The target was a META domain-containing protein from Leucobacter allii, possibly a single domain of it. Its site was a largely acidic surface of strands and loops beside a helical segment near the N-terminus.

Target sequence: MGNVQEDIVGTWRSEEPGAPELTFAEDGAVSGTDGCNRIVSRYTVAEDRAVIEAFATTKMACQGVDTWLGAASEAVPDGTELQILNSGGDAIGVLERVE

Starting antibody Fv: VH: EVQLVQSGAEVKKPGASVKVSCKASGYTFTDHKISWVRQAPGQRLEWMGYITILLNLRKYNEKFTGRVTITRDTSASTAYMELSSLRSEDTAVYYCAREFYQRGRRGVDAFDYWGQGTLVTVSS VL: DIQMTQSPSSLSASVGDRVTITCRASQDISNYLNWYQQKPGKAPKLLLYYADNLESGVPSRFSGSGSGTDYTLTISSLQPEDFATYFCQQSLRLPRTFGGGTKVEIK

This is the structural model for those sequences.
């Protein structure tokens, strides 16, 4: 009886250089940074995950920052970790719950 | 009945590797993470890493990065942990543990089922 | 890494006693705190999760409380089968980290 959206809502971050971050709002907004670029989009909830529309963003590079989060297409909650997939279904990284 | 059954005890020399298996039954194997946790004699439990079975995504405790490899075989419902470059301080009981994920409470999880443990003794 | 400090490291108690064990995290873990029981030669057993939720099949004499950095496991009336080592574990951050344990012994 768990609510996947309840698990997804909030802020998720990685401690790596650039501190990539996503914040999922209850109203379906998602925003954050890939460590270098601000990223903004919308999401919907599927059975076990958030499905994220492509980000509107610039493609700037920052020295020492891997901007992998900009390719995020789906987010799968698993405890206090959020697993991030690209549009090809490949796992590309993990974010940790801030709260 | 959820069960995690581990491979038997091992005796190894320094510098060798060990691979411990963890066969799961009684639940849908792909629905849960499997973690590996060790306990040296008289010491606290120490988390080594996990694998997400469905996505094959692995995270390791940095203390073990470069020496630990966690894998799985979904057709055999089995997870594996391999520890290389063994030293005497790696002597411990190694456990696999299933993470229970409770939805609706902001993704609470815990280790709800554990394997029986595998003693690995590293002696010179 | 989040350090988990338990106290006391050991205690002696009699059947029927009320036992209190504390666990302190080096930073706020927002109730992402689990408690386990471990008997000699056995794997750990989950008792409580998310600070105060009782795992299925665990007797109601076990309870948890706390918030932020400070958490408590209470056994309201100690039974013979409760003599074991108890430890906390935080589940907010990777790496997952455990307390050093509290050994509860027969007096």
């Amino acid at each position: 009886m768990g609510n996947v959206q309840e698990d997804i809502v909030g802020t998720w971050r990685s401690e790596e250089p650039g501190a990539p971050e996503l914040t999922f709002a209850e109203d379906g907004a998602v925003s954050g940074t890939d460590g270098c670029n601000r990223i903004v989009s919308r999401y919907t909830v599927a059975e076990d995950r958030a499905v994220i529309e492509a980000f509107a963003t610039t493609k700037m590079a920052c020295q020492g920052v891997d901007t992998w989060l900009g390719a995020a297409s789906e987010a799968v909650p698993d405890g206090t970790e959020l697993q991030i997939l690209n549009s090809g279904g490949d796992a590309i990284g993990v974010l940790e719950r801030v709260e | 009945e959820v069960q995690l059954v581990q491979s038997g005890a091992e005796v190894k020399k320094p510098g060798a590797s060990v691979k411990v298996s963890c066969k799961a039954s009684g639940y849908t194997f792909t629905d849960h993470k499997i973690s590996w946790v060790r306990q040296a004699p008289g010491q606290r439990l120490e988390w080594m890493g996990y694998i997400t079975i469905l996505l094959n995504l692995r995270k390791y405790n940095e203390k073990f990065t470069g020496r630990v490899t966690i894998t799985r075989d979904t057709s055999a419902s089995t997870a594996y942990m391999e520890l290389s470059s063994l030293r005497s301080e790696d002597t411990a009981v190694y456990y696999c543990a299933r993470e229970f994920y409770q939805r609706g409470r902001r993704g609470v999880d815990a280790f709800d089922y554990w394997g029986q443990g595998t003693l690995v003794t590293v002696s010179s | 890494d989040i350090q988990m400090t338990q106290s006391p490291s050991s205690l002696s108690a009699s059947v029927g006693d009320r036992v209190t064990i504390t666990c302190r995290a080096s930073q706020d873990i927002s109730n992402y705190l689990n408690w386990y029981q471990q008997k000699p030669g056995k794997a750990p057993k989950l008792l409580l999760y998310y600070a105060d939720n009782l795992e299925s099949g665990v007797p109601s004499r076990f309870s948890g409380s706390g918030s932020g950095t400070d958490y408590t496991l209470t056994i309201s009336s100690l039974q013979p089968e409760d003599f074991a080592t108890y430890f906390c574990q935080q589940s907010l951050r990777l790496p997952r980290t455990f307390g050093g344990g509290t050994k509860v012994e027969i007096k």

None of these binders was made or assayed, and all structures and binding effects were computed. The prefixes H: and L: mark heavy- and light-chain residues, numbered sequentially along each chain; target residues carry no prefix.

In the starting model, H:K33 formed salt bridges with D78 and E81, and L:R96 also paired with E81. CDR-H3 hydrogen-bonded to D7, CDR-H2 leucines lay against Q83, L85, A91 and V94, and the light chain met T80 and E96 through V98.

Round 1, L to K at position L:92 in CDR-L3, ranked worse than the starting design. The leucine's backbone had hydrogen-bonded to T80. The lysine variant could not be placed reliably, leaving the cause unclear.

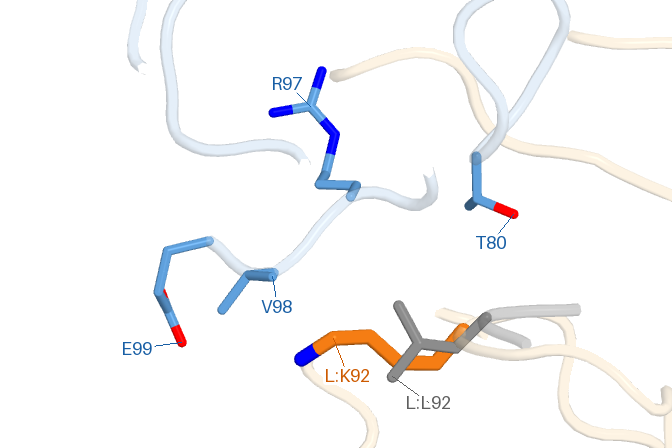
L to K at position L:92 near T80, R97, V98 and E99, with the old side chain gray, the new one orange and target residues blue. Throughout, dashed lines are the polar contacts of just the one model drawn; the description keeps to bonds found in a majority of the models.

In round 2, D to N at position H:109 in CDR-H3 strengthened the modelled interaction and became the current lead. The aspartate had rested on G79, close to the negative charge of E81. Asparagine kept the G79 contact and added hydrogen bonds to the backbones of D78 and T80 and to the T80 side chain. Elsewhere, the H:R105 backbone gained a hydrogen bond to E6. The similarly sized amide probably helped by removing repulsion while supplying a hydrogen-bond donor.

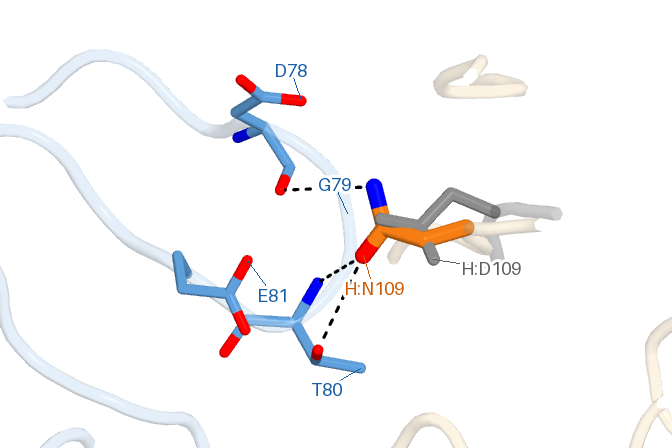
D to N at position H:109, with D78, G79, T80 and E81.

Round 3 applied L to K at position L:92 to this lead and came out behind in the prediction. Both residues only grazed T80, E96 and R97, with lysine also brushing V98. H:T52 gained packing against Q83, as did H:L55 against V76, but H:R105 lost its bond to E6, and H:R106 no longer lay against the like-charged R97. These mixed changes offered no clear explanation.

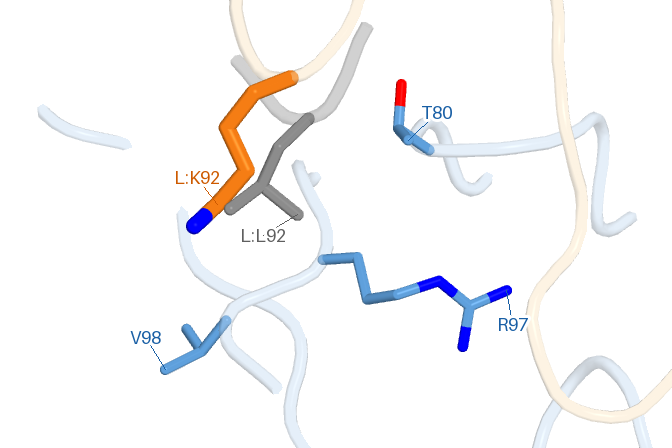
L to K at position L:92, with T80, R97 and V98.

With G to S at position H:107 in round 4, predicted affinity decreased sharply. This CDR-H3 glycine had hydrogen-bonded to D7 through its backbone, and the variant had no dependable binding geometry. Glycine fits tight spaces and unusual backbone angles, so even a small side chain may have disturbed the loop.

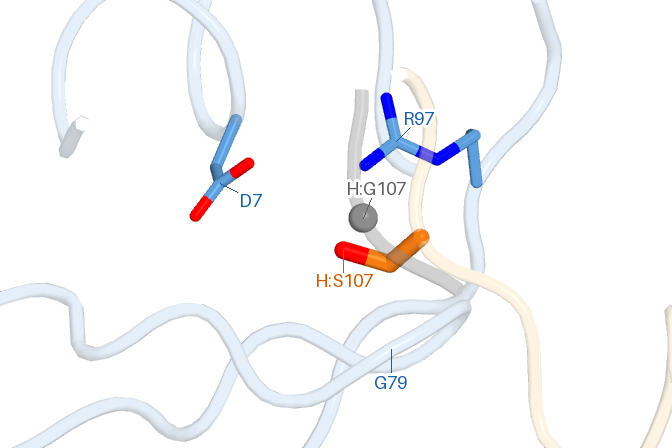
G to S at position H:107, with D7, G79 and R97.

Round 5, G to E at position H:107, ranked far worse than the current lead. No trustworthy arrangement emerged to show whether the D7 bond survived. A carboxylate near D7 could have been repelled, but the result with neutral serine suggested that losing glycine was enough.

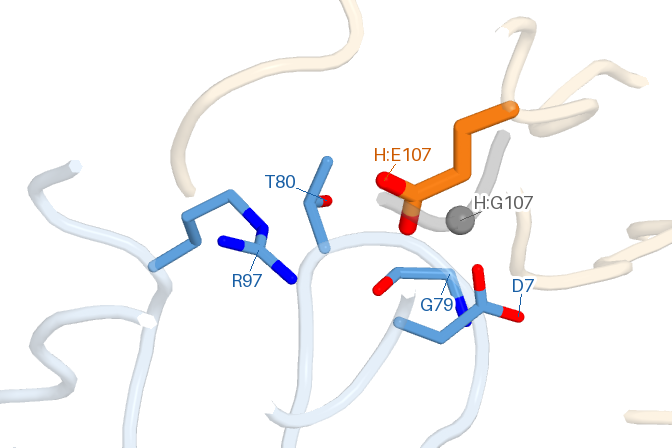
G to E at position H:107, overlaid on the earlier design's pose with D7, G79, T80 and R97.

Round 6 combined T to E at position H:52 with L to D at position L:94, and was predicted to destabilize the complex greatly. The CDR-H2 threonine had made only glancing contact with D78 and Q83, while the CDR-L3 leucine had lain against E81 and E96, its backbone hydrogen-bonded to E96. The variant's placement was uncertain. Both replacements put negative charge near acidic residues, a plausible penalty, though their effects could not be separated.

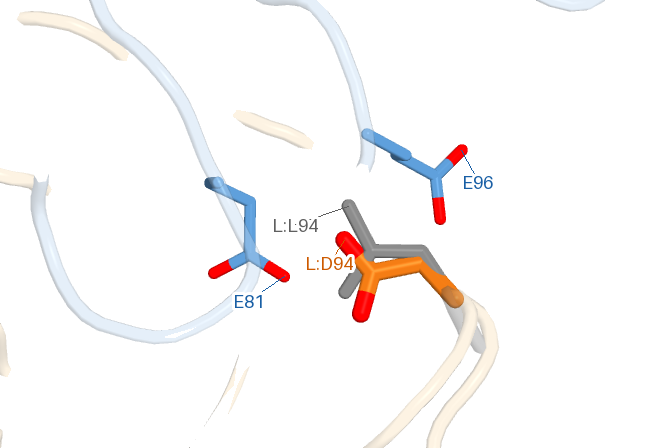
L to D at position L:94, overlaid on the earlier design's pose with E81 and E96.

In round 7, G to H at position H:107 fell far behind in the prediction. The model again failed to settle on a complex. Small, acidic and bulky side chains had now all fared poorly, suggesting that the loop needed glycine to present its backbone to D7.

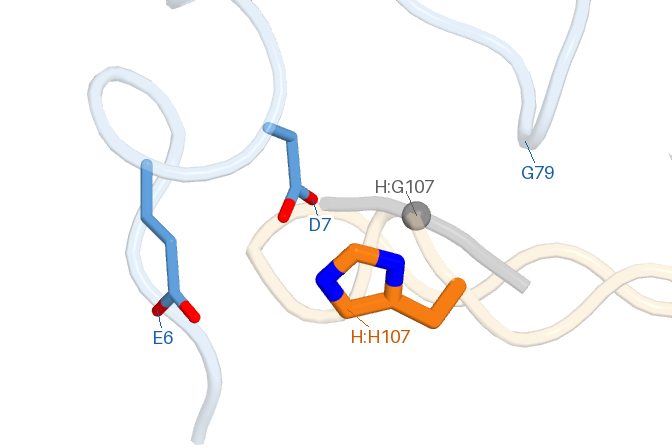
G to H at position H:107, overlaid on the earlier design's pose with E6, D7 and G79.

After R to S at position L:96 in round 8, the modelled interaction became much weaker. This CDR-L3 arginine had formed a salt bridge with E81 and a hydrogen bond to T80. The variant lacked a well-defined binding mode; serine, short and uncharged, probably could not stand in for either contact.

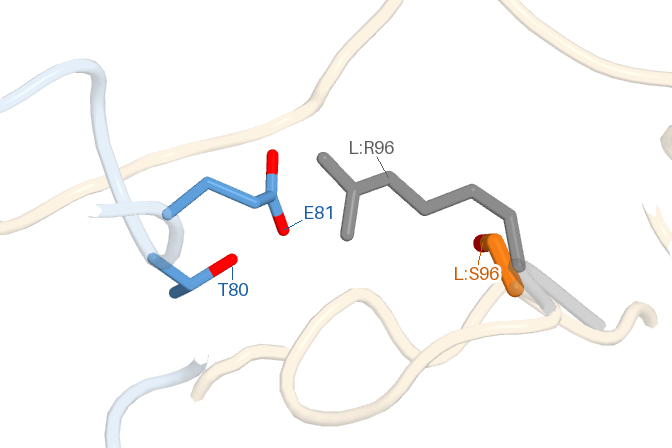
R to S at position L:96, overlaid on the earlier design's pose with T80 and E81.

Round 9, Y to V at position H:50 in CDR-H2, brought a large decrease in predicted affinity. Tyrosine had rested against E81, and the valine variant could not be positioned with confidence. The smaller side chain may have left a gap where the ring had been.

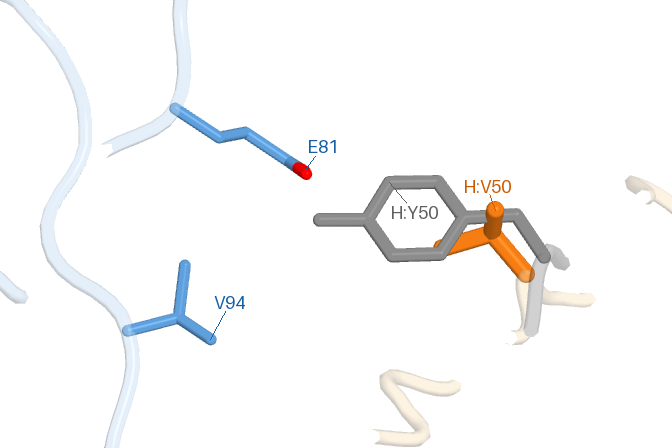
Y to V at position H:50, with E81 and V94.

Round 10 paired Q to K at position H:102 with R to P at position H:105, both in CDR-H3, and ranked far worse. The glutamine had only skimmed D7, whereas the arginine's backbone had hydrogen-bonded to E6. No reliable complex was obtained. Proline lacks a backbone NH and restricts loop shape, making it a likely cause, although this round did not isolate it.

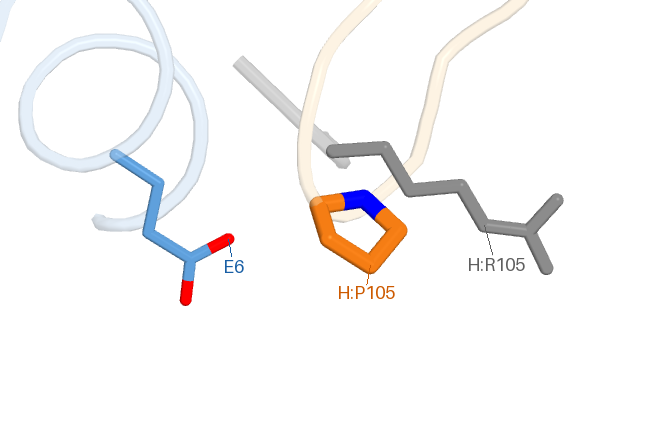
R to P at position H:105, with E6.

In round 11, R to L at position H:105 together with A to F at position H:110 came out ahead in the prediction, and both entered the current lead. Leucine preserved the backbone bond to E6, which therefore did not require arginine. Neither residue at H:110 touched the target consistently. The pair may have supported the shape of CDR-H3, but the contacts did not explain the gain, and neither replacement could be credited alone.

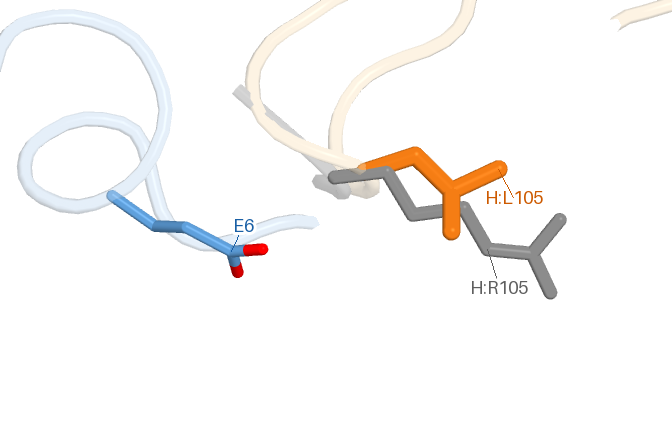
R to L at position H:105, with E6.

Round 12, L to P at position H:105, greatly weakened the modelled interaction. The lead had a backbone bond to E6 here, while the variant's orientation remained unresolved. Since side chains as different as arginine and leucine both allowed that bond, proline's rigid backbone and missing NH were the likely problem.

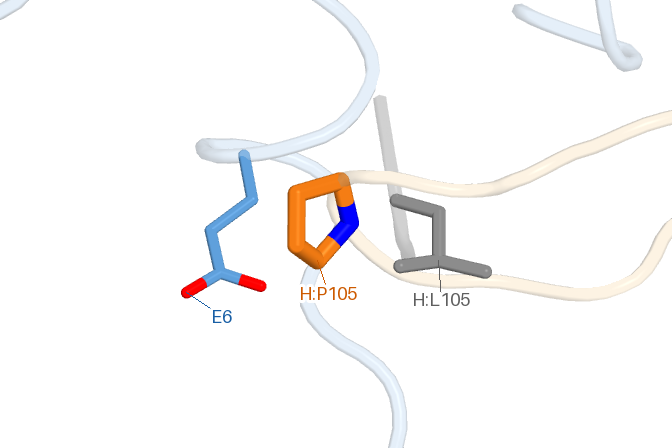
L to P at position H:105, with E6.

Round 13 introduced R to H at position H:106 and N to R at position H:109, and predicted affinity dropped steeply. H:R106 had hydrogen-bonded to E6 and R97 through its backbone, lain against R97 despite their like charges, and held E99 by a salt bridge and a bond to its backbone. H:N109 had engaged D78 through T80. The variant gave no convincing structure for the complex. Lost reach and charge at H:106, crowding at H:109, or both could have been responsible.

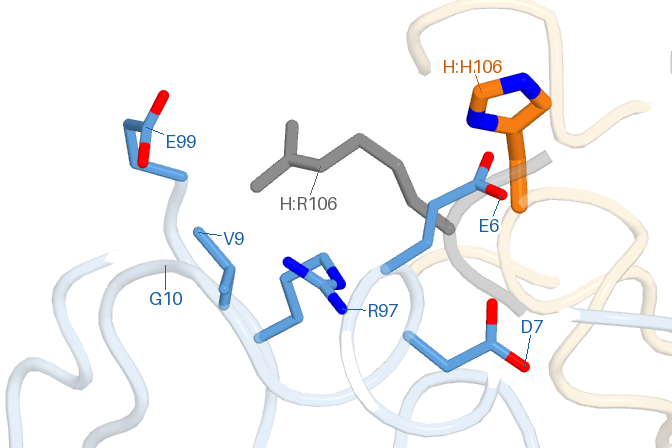
R to H at position H:106, overlaid on the earlier design's pose with E6, D7, V9, G10, R97 and E99.

In round 14, N to Q at position H:109 ranked worse than the current lead. Glutamine retained the G79 packing and the bond to the T80 side chain, but lost those to the D78 and T80 backbones. Also gone were the H:T52 hydrogen bond to Q83, H:Y101 packing against D7, and the like-charge approach of H:E99 to E81. The extra methylene probably moved the amide out of register with the target backbone.

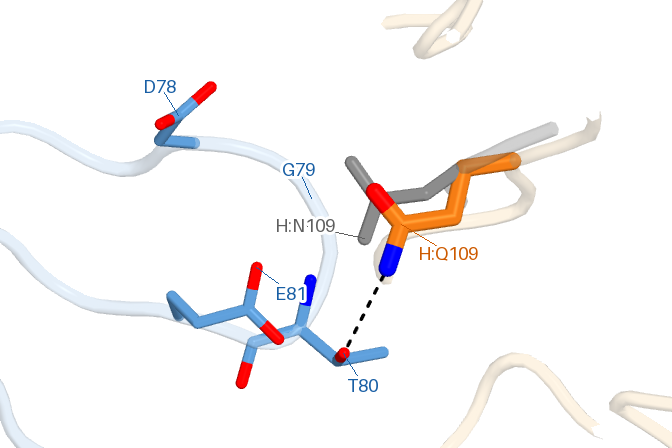
N to Q at position H:109, with D78, G79, T80 and E81.

Round 15, L to K at position L:92, was predicted to stabilize the complex and became the current lead. Leucine had lightly touched T80, E96 and R97; lysine brushed only T80 and E96. Meanwhile, H:R106 gained a backbone hydrogen bond to D7 and lost its salt bridge with E99. The same replacement had ranked worse in rounds 1 and 3, so its effect apparently depended on the changes at H:105 and H:110, for reasons the contacts did not reveal.

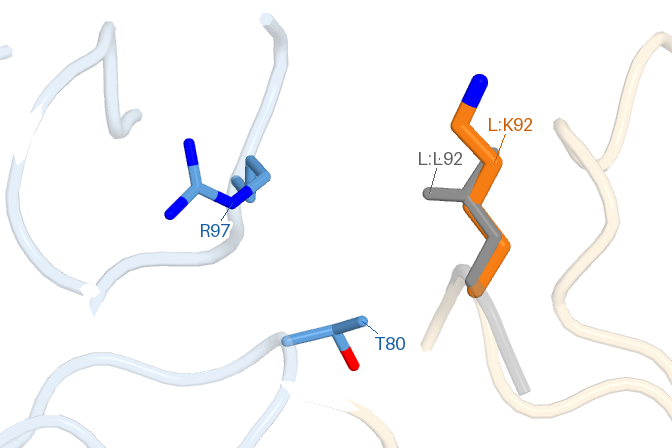
L to K at position L:92, with T80 and R97.

This design was the best overall and ranked far better than the start. It carried R to L at position H:105, D to N at position H:109, A to F at position H:110 and L to K at position L:92.

Final sequence: VH: EVQLVQSGAEVKKPGASVKVSCKASGYTFTDHKISWVRQAPGQRLEWMGYITILLNLRKYNEKFTGRVTITRDTSASTAYMELSSLRSEDTAVYYCAREFYQRGLRGVNFFDYWGQGTLVTVSS VL: DIQMTQSPSSLSASVGDRVTITCRASQDISNYLNWYQQKPGKAPKLLLYYADNLESGVPSRFSGSGSGTDYTLTISSLQPEDFATYFCQQSKRLPRTFGGGTKVEIK

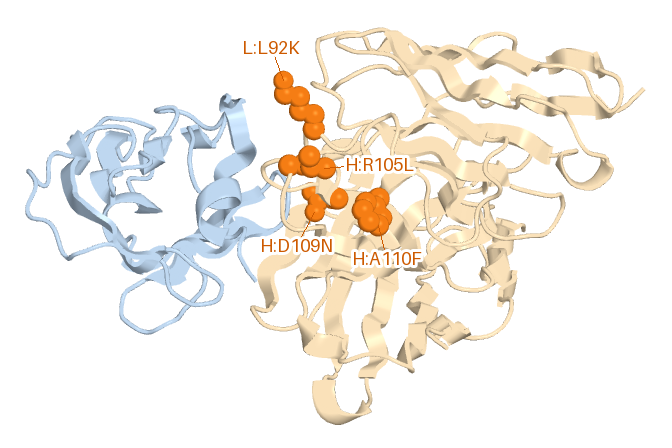
The final complex, with the target pale blue, the binder pale orange and side chains that differ from the start as orange spheres.

Against this target, the predictions favored positive side chains facing D78 and E81, as at L:R96 and the unvaried H:K33, with tyrosine's ring at H:50 and leucine at L:94 packed alongside. In CDR-H3 they favored a short, neutral amide at H:109 for the D78 to T80 stretch, glycine at H:107 beside D7, and a backbone at H:105 free to bond with E6. The long arginine at H:106 reached R97 and E99, although it, like L:L94, was only replaced as part of a pair. Leucine at H:105 and phenylalanine at H:110 were favored together, and lysine at L:92 only in their company. The predictions disfavored acidic residues near the target's carboxylates, proline at H:105, every side chain tried at H:107, longer residues at H:109, and the smaller ones tried at H:50 and L:96.